# Reshaping a nanobody against a DksA/TraR zinc finger protein

The nanobody covers a largely helical surface and a neighbouring loop on a DksA/TraR C4-type zinc finger domain-containing protein from Rheinheimera. All structures and outcomes here are computed predictions, untested by experiment.

Target sequence: MSITPQIVAKQRLVAELSELEQQIKAELRSEQHQLGTELLMVLEQHLVSFWPDLTKGRLYWPLQKSMSRLEAVLAALSQLDLNMYGICADCEKNIEPERLLHDPATQRCSRCQSLFK

Starting nanobody: QVQLQESGGGLVQAGGSLRLSCATSTHDLSRYYMAWFRQAPGKEREFVAVLGRRSGGTDYANSVKNRFTISRDNAKNTVYLQMNSLKPEDTAVYYCAATRRFGIPTLEGSYDNWGQGTQVTVSS

Folding the sequences together gives this model.
């Protein structure tokens, strides 16, 4: 049985999703504030796939990077489910395979990515 | 910004079928993720179905898989939700939603264009 690039990408994304879930919980515990404890309690009542909506407008700066990465990973998994993986978010052309190999959550081709820098 | 208007709701007996329509103001419907959400009395709005941009596929909430089908007619700029084998639990206001943004298309927060909703009532 051959392993397709999409199966490998999904495995990497699922593994990273699990790591991010634990990382975000750890970050919230380390804040040692009532806000971190309250948010953690809310997040633990929901599947990780809902966390972007639950944290919208609530993110504290130290958590922003982790939640941004979580959103990217979840969005890539959604593209796999919709049979749209590897299509650039902006121009809708194929993302270069080497970019996806480097980061399976890549959203833009190199041209579209450079237009935002 | 796209404007959305749902129609086709109504009263139907359990086991019956309905087809909802979502008329859109866009001239290029294929650029949008199109989704249906529903809200039962006393509950939060929940995901029902999504259709990806261009030749993208579909995804469904587990509670409606194999009973509901989302589709679109690009010539009419209209999205449909065919609902078969309806159950009293399907009673809700059904909303059409749209976005061009890359994101998580099963989440309510991903959508920036919403219709006003159409009532579906399934009697036992």
């Amino acid at each position: 049985m051959s392993i397709t690039p999409q199966i490998v990408a999904k495995q990497r994304l699922v593994a990273e999703l699990s790591e991010l879930e634990q990382q975000i919980k750890a970050e919230l515990r380390s804040e040692q504030h009532q806000l971190g404890t309250e948010l953690l309690m809310v997040l633990e009542q929901h599947l990780v796939s809902f966390w972007p909506d639950l944290t919208k407008g609530r993110l504290y700066w130290p958590l922003q990077k982790s939640m941004s990465r979580l959103e990217a990973v979840l969005a890539a998994l959604s593209q796999l489910d919709l049979n749209m993986y590897g299509i650039c978010a902006d121009c809708e052309k194929n993302i270069e395979p080497e970019r996806l190999l480097h980061d399976p959550a890549t959203q833009r081709c190199s041209r579209c990515q450079s237009l935002f820098k | 910004q796209v404007q959305l208007q749902e129609s086709g709701g109504g009263l139907v007996q359990a086991g019956g079928s309905l087809r909802l329509s979502c008329a859109t103001s866009t001239h290029d419907l294929s650029r949008y993720y199109m989704a249906w959400f529903r809200q039962a009395p006393g509950k939060e709005r929940e995901f029902v179905a999504v259709l990806g941009r261009r030749s993208g596929g579909t995804d469904y909430a587990n509670s409606v898989k194999n009973r509901f089908t989302i589709s679109r007619d690009n010539a009419k700029n209209t999205v449909y939700l065919q609902m078969n084998s309806l159950k009293p639990e399907d009673t809700a206001v059904y909303y059409c939603a749209a976005t061009r943004r890359f994101g998580i298309p099963t989440l309510e927060g991903s959508y920036d264009n919403w219709g006003q909703g159409t009532q579906v009532t399934v009697s036992s």

Residues are numbered sequentially along each chain, not by an antibody scheme. At the start, the binder's CDR3 loop lies across the target's helices, Y33 in CDR1 hydrogen-bonds to target Q79, and R53 and R54 in CDR2 form salt bridges with target E92. Each candidate is made by mutating the parent, the best binder so far.

## Candidate 1

What happens when CDR3 takes I to V at position 104 and L to R at position 107?

The modelled interface deteriorates sharply, and the parent stays. The shorter V104 still touches target L74 and A75 but loses P52. R107 trades leucine's contacts with target F50 and P52 for salt bridges to D53 and E71. Nearby, binder G109 loses its backbone hydrogen bonds to target D53 and K56, and together these losses may outweigh the new charge pairs.

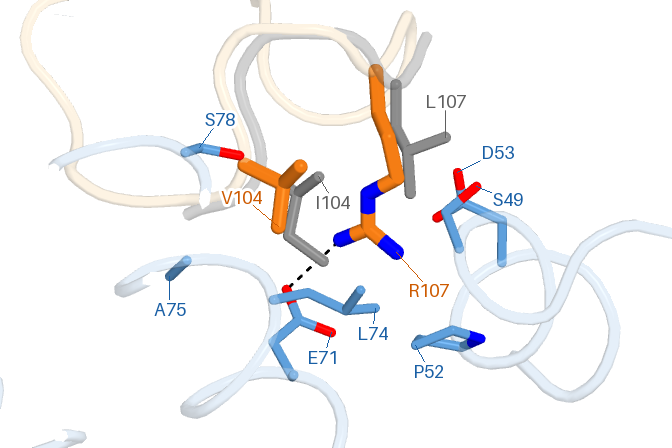
I to V at position 104 and L to R at position 107, with old side chains gray, new ones orange, and target residues including D53, E71 and L74 blue. Only one of the repeated predictions is pictured each time, with dashes for its possible hydrogen bonds; the text counts only contacts that most of the models share.

## Candidate 2

How does the binder fare with Y to F at position 33, F to T at position 102 and G to R at position 103?

It is far less likely to bind, by the model. Lacking a hydroxyl, F33 loses the hydrogen bond to target Q79, and it also leaves L82. The small T102 keeps none of phenylalanine's contacts with target Q79, A89 and Q107. R103 reaches target E71, A75 and Q107, apparently without compensating.

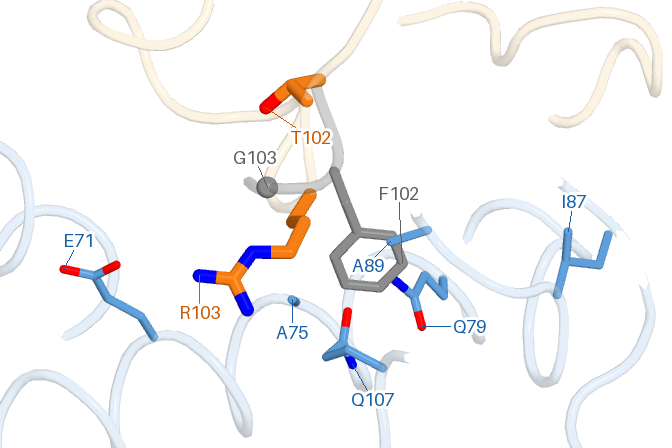
F to T at position 102 and G to R at position 103, near target E71, Q79 and Q107.

## Candidate 3

What comes of Y to R at position 33, R to G at position 54 and G to E at position 109?

The modelled interface deteriorates greatly, and the binder cannot be placed reliably. The mutations remove the tyrosine that met target Q79 and an arginine paired with target E92. They may also put a negative charge beside target D53, but their effects cannot be separated.

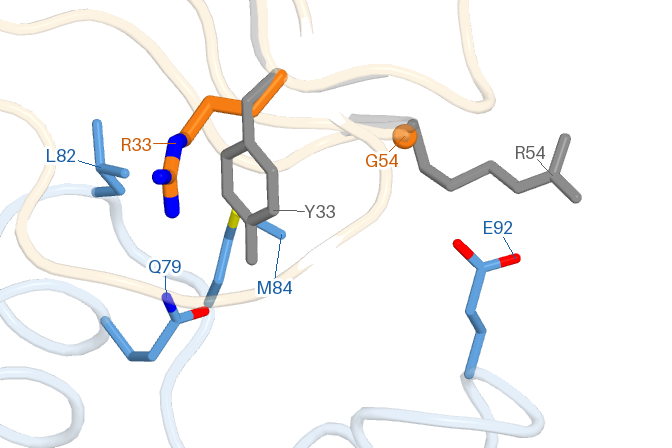
Y to R at position 33 and R to G at position 54, laid onto the parent's pose beside target Q79, L82 and E92.

## Candidate 4

What about L to R at position 107 with G to S at position 109?

The modelled interface improves, and this becomes the parent. R107 forms salt bridges with target D53 and E71 and hydrogen-bonds to the backbone of S49, replacing leucine's purely nonpolar contacts. S109 hydrogen-bonds to target D53, where glycine used its backbone. Binder R31 also gains a salt bridge to target E92, while binder I104 leaves target P52. Candidate 1 had the same arginine but lost the bonds from position 109, so serine may help accommodate it.

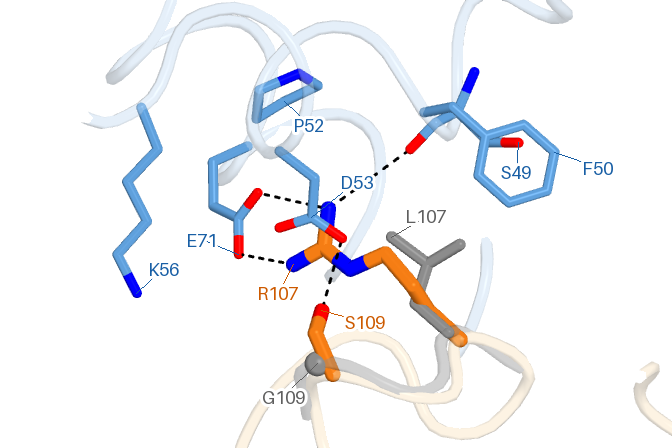
L to R at position 107 and G to S at position 109, with target S49, D53 and E71.

## Candidate 5

Where do R to G at position 53 and R to S at position 107 lead?

By the model, binding becomes much less likely, with no trustworthy arrangement of the complex. In the parent, R53 engages target E92 and the backbone of A89, while R107 pairs with target D53 and E71. Removing both probably loosens two separate anchors.

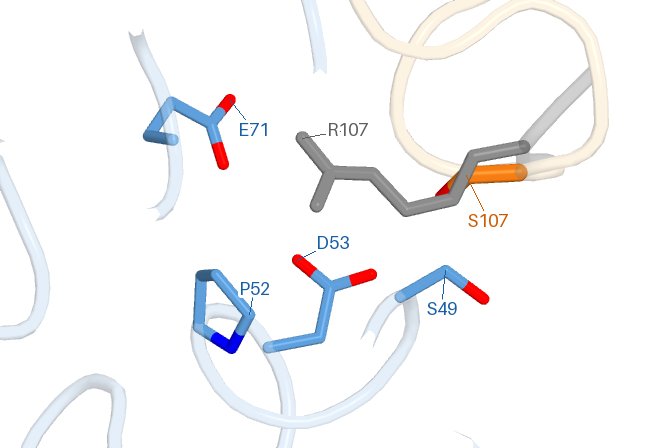
R to S at position 107, laid onto the parent's pose near target S49, D53 and E71.

## Candidate 6

What is the effect of T to A at position 58 and P to F at position 105?

The modelled interface is about as good as before, and the parent is retained. Binder position 58 only grazes target D81 and L82 either way, and F105 rests on target S78 and L82 as proline did. Elsewhere, binder R53 gains packing on target E92, while R31's salt bridge and CDR3 contacts with target A75 disappear.

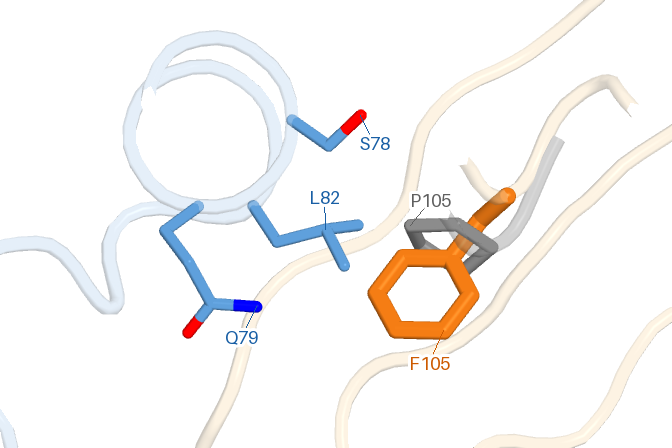
P to F at position 105, beside target S78, Q79 and L82.

## Candidate 7

How does CDR3 respond to I to F at position 104 and S to N at position 109?

The modelled interface deteriorates severely, leaving the binder's placement uncertain. A phenyl ring may be too bulky where isoleucine met target L74 and A75, or asparagine may fail to reproduce serine's bond to target D53.

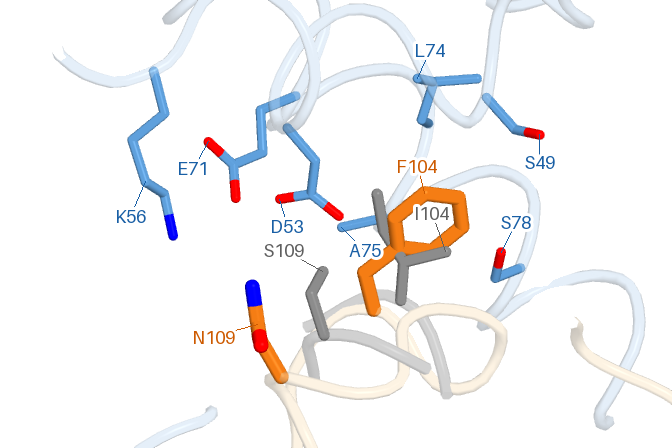
I to F at position 104 and S to N at position 109, with target D53, L74 and A75.

## Candidate 8

What follows from T to V at position 99, P to F at position 105 and R to S at position 107?

This candidate is much less likely to bind, by the model. Binder position 99 has no lasting target contact either way, and F105 keeps proline's partners. S107 hydrogen-bonds to target D53 but gives up both salt bridges and the bond to S49. Since candidate 6 tolerated F105, the missing arginine is the likeliest cause.

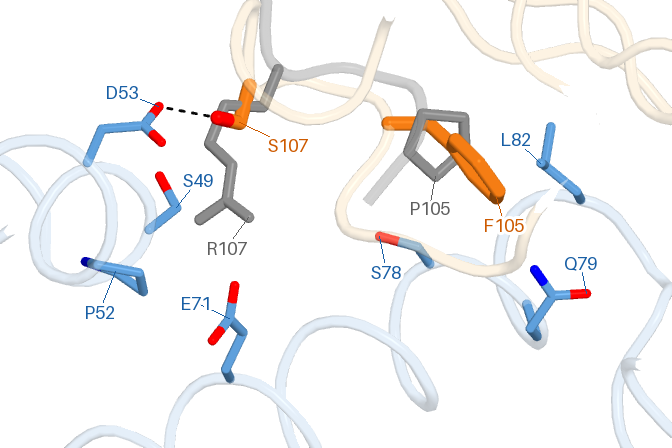
P to F at position 105 and R to S at position 107, near target D53, E71 and S78.

## Candidate 9

What do I to V at position 104 and T to R at position 106 do?

They improve the modelled interface, and both are carried forward. V104 touches target L74 and A75 just as isoleucine did, and neither residue at binder position 106 holds a steady contact, so the contacts do not explain the gain. Both mutations of candidate 1 are now in the parent, which suggests that their value depends on their neighbours.

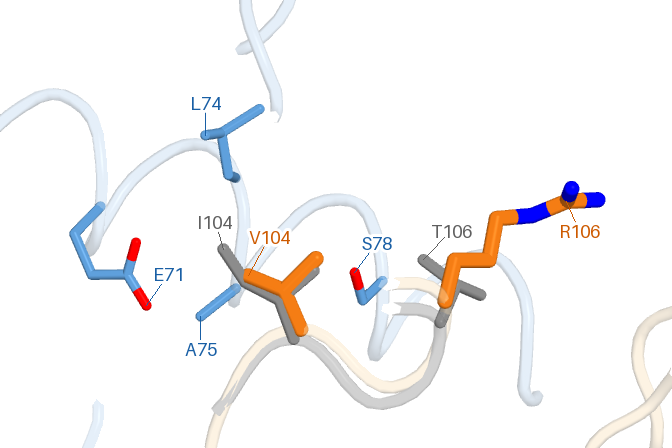
I to V at position 104 and T to R at position 106, with target L74, A75 and S78.

## Candidate 10

How do G to T at position 52 and F to W at position 102 turn out?

The modelled interface deteriorates markedly. T52 settles against target L82, which glycine only brushed. W102 gains target S78, L82, M84 and a hydrogen bond to the A75 backbone, but abandons A89 and Q107. Binder Y33 loses target L82, and binder R54 swaps its salt bridge to target E92 for a backbone hydrogen bond. The added bulk seems to displace useful contacts.

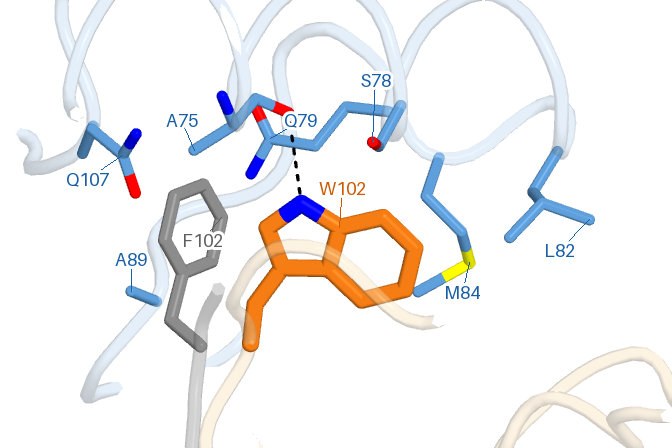
F to W at position 102, among target A75, Q79, L82 and A89.

## Candidate 11

What results from V to I at position 104 with R to S at position 107?

The model finds binding far less likely and offers no dependable complex. Isoleucine served in earlier parents, so suspicion falls mainly on serine, which cannot replace arginine's charge pairing with target D53 and E71.

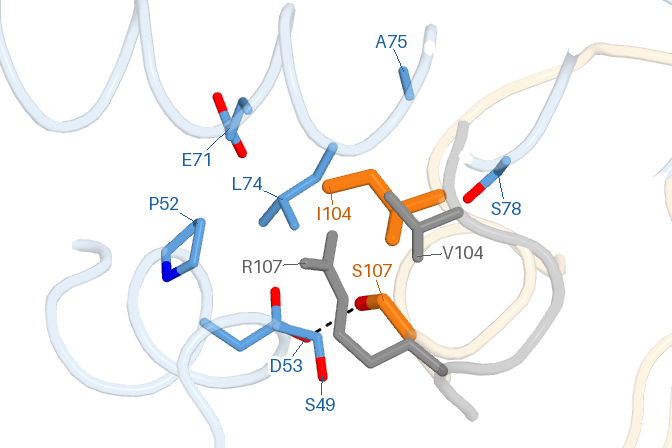
V to I at position 104 and R to S at position 107, beside target D53, E71 and L74.

## Candidate 12

What if the binder takes R to A at position 54, T to V at position 58 and R to L at position 107?

The modelled interface deteriorates steeply. A54 no longer reaches target E92, and V58 stays at the margin. L107 lies against target F50 and D53 but cannot form arginine's salt bridges, suggesting that nonpolar contact is a poor substitute at these acidic sites.

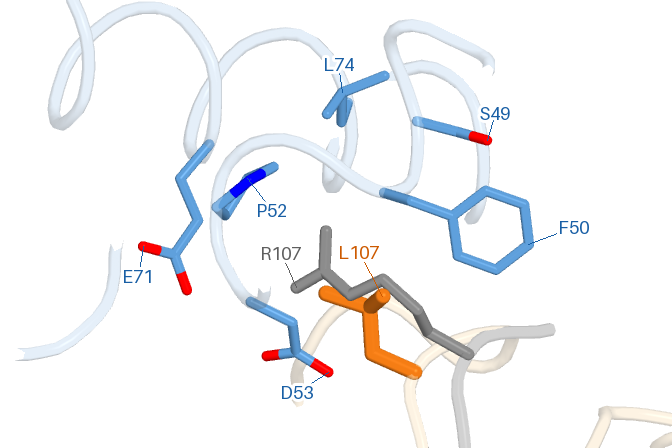
R to L at position 107, with target F50, D53 and E71.

## Candidate 13

How do D to N at position 59, P to L at position 105 and E to P at position 108 fare?

The candidate is more likely to bind, by the model, and becomes the parent. Neutral N59 rests against target D81, where aspartate brought like charges together. L105 gives up target L82 but adds a backbone hydrogen bond to S78. P108 meets target F50, whereas glutamate had no stable partner. Shedding negative charge plausibly suits this acidic surface, though no mutation can be credited alone.

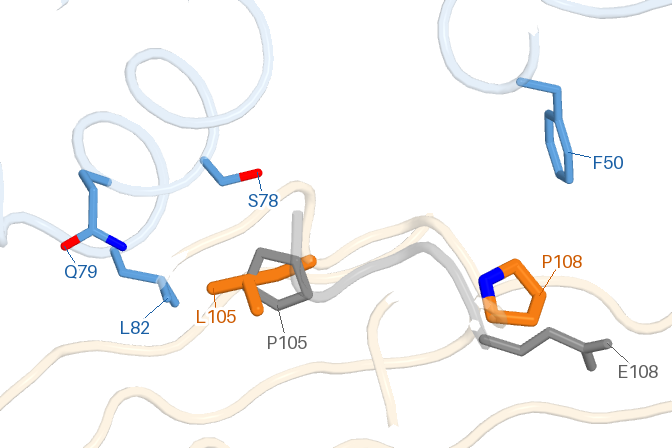
P to L at position 105 and E to P at position 108, near target F50, S78 and L82.

## Candidate 14

What happens with N to Y at position 59 and S to G at position 109?

The modelled interface deteriorates heavily, and no convincing placement emerges. Tyrosine may crowd target D81, while glycine removes the hydroxyl available to target D53. Either could be responsible.

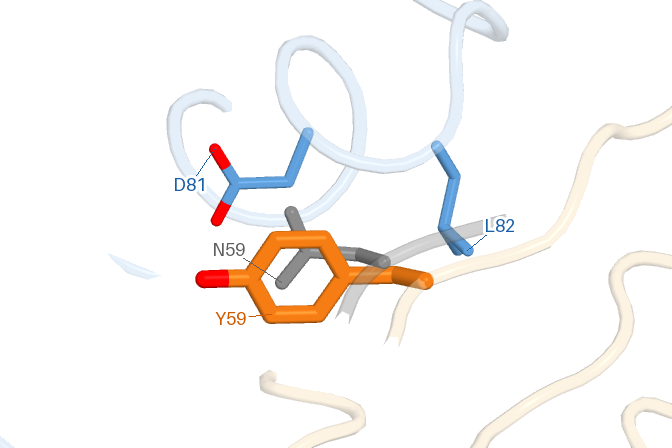
N to Y at position 59, beside target D81 and L82.

## Candidate 15

What about G to V at position 57, F to Y at position 102 and G to F at position 103?

Binding is far less likely, by the model, and the binder shifts on the target. V57 touches target M84 but loses glycine's backbone bond to L82. Y102 keeps its partners, while F103 gains target P52, E71, L74 and a backbone bond to S78. Binder Y33 loses its bond to target Q79, and R54 its salt bridge, perhaps because larger residues at the glycine sites push the loops aside.

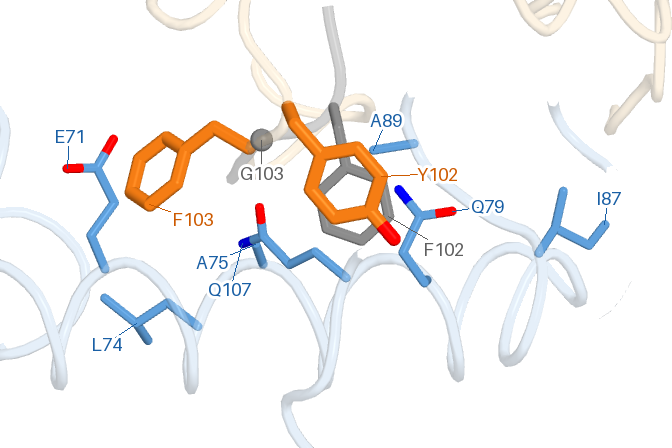
F to Y at position 102 and G to F at position 103, with target E71, L74 and Q79.

## Candidate 16

What comes of R to G at position 54, R to I at position 106 and R to S at position 107?

The modelled interface deteriorates greatly, with the binder's position unresolved. In the parent, R54 pairs with target E92, R106 now pairs with target D81, and R107 with target D53 and E71. Losing all these arginines probably removes much of the electrostatic attraction.

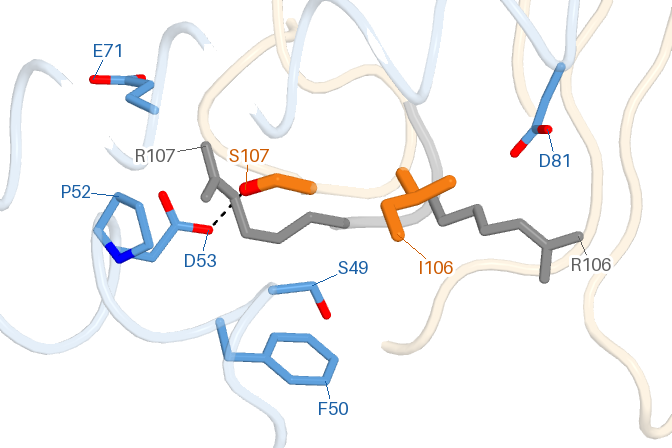
R to I at position 106 and R to S at position 107, near target D53, E71 and D81.

## What does this target want from a binder?

The best design is candidate 13, which also carries the mutations of candidates 4 and 9. By the model, it is far more likely to bind than the starting nanobody, and its interface is predicted with confidence.

Final sequence: QVQLQESGGGLVQAGGSLRLSCATSTHDLSRYYMAWFRQAPGKEREFVAVLGRRSGGTNYANSVKNRFTISRDNAKNTVYLQMNSLKPEDTAVYYCAATRRFGVLRRPSSYDNWGQGTQVTVSS

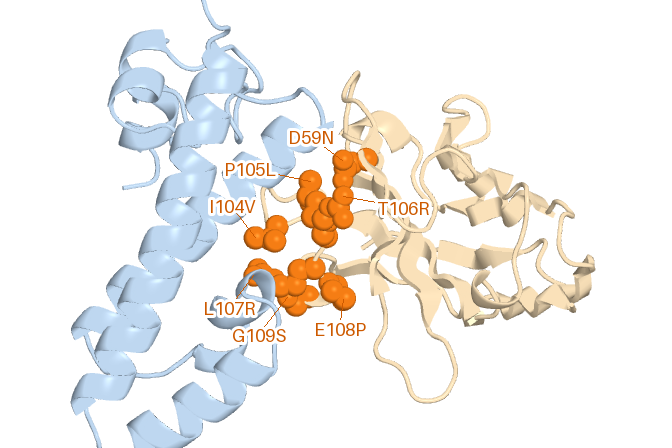
The whole final complex, with the target pale blue, the binder pale orange and side chains that differ from the start as orange spheres.

The predictions favor positive charge facing the target's acidic residues: binder R53 and R54 at target E92, R106 at target D81, and R107 at target D53 and E71. Every candidate that gave up R107 fared much worse, although each carried other mutations too. Beside these arginines, the favored residues are modest, neutral and polar, with binder S109 at target D53 and N59 at target D81.

Between the charged sites, the predictions favor binder Y33 against target Q79, L82 and M84, and F102 against target A75, Q79, A89 and Q107. The binder's nonpolar V104, L105 and P108 cover target L74, S78 and F50 respectively, and position 105 appears fairly tolerant.

They argue against removing the arginines, placing acids near the target's acids, or adding bulk at binder positions 52, 57, 102, 103 and 104. These warnings come from combined mutations, but new contacts repeatedly fail to help when established hydrogen bonds and salt bridges are lost along the way.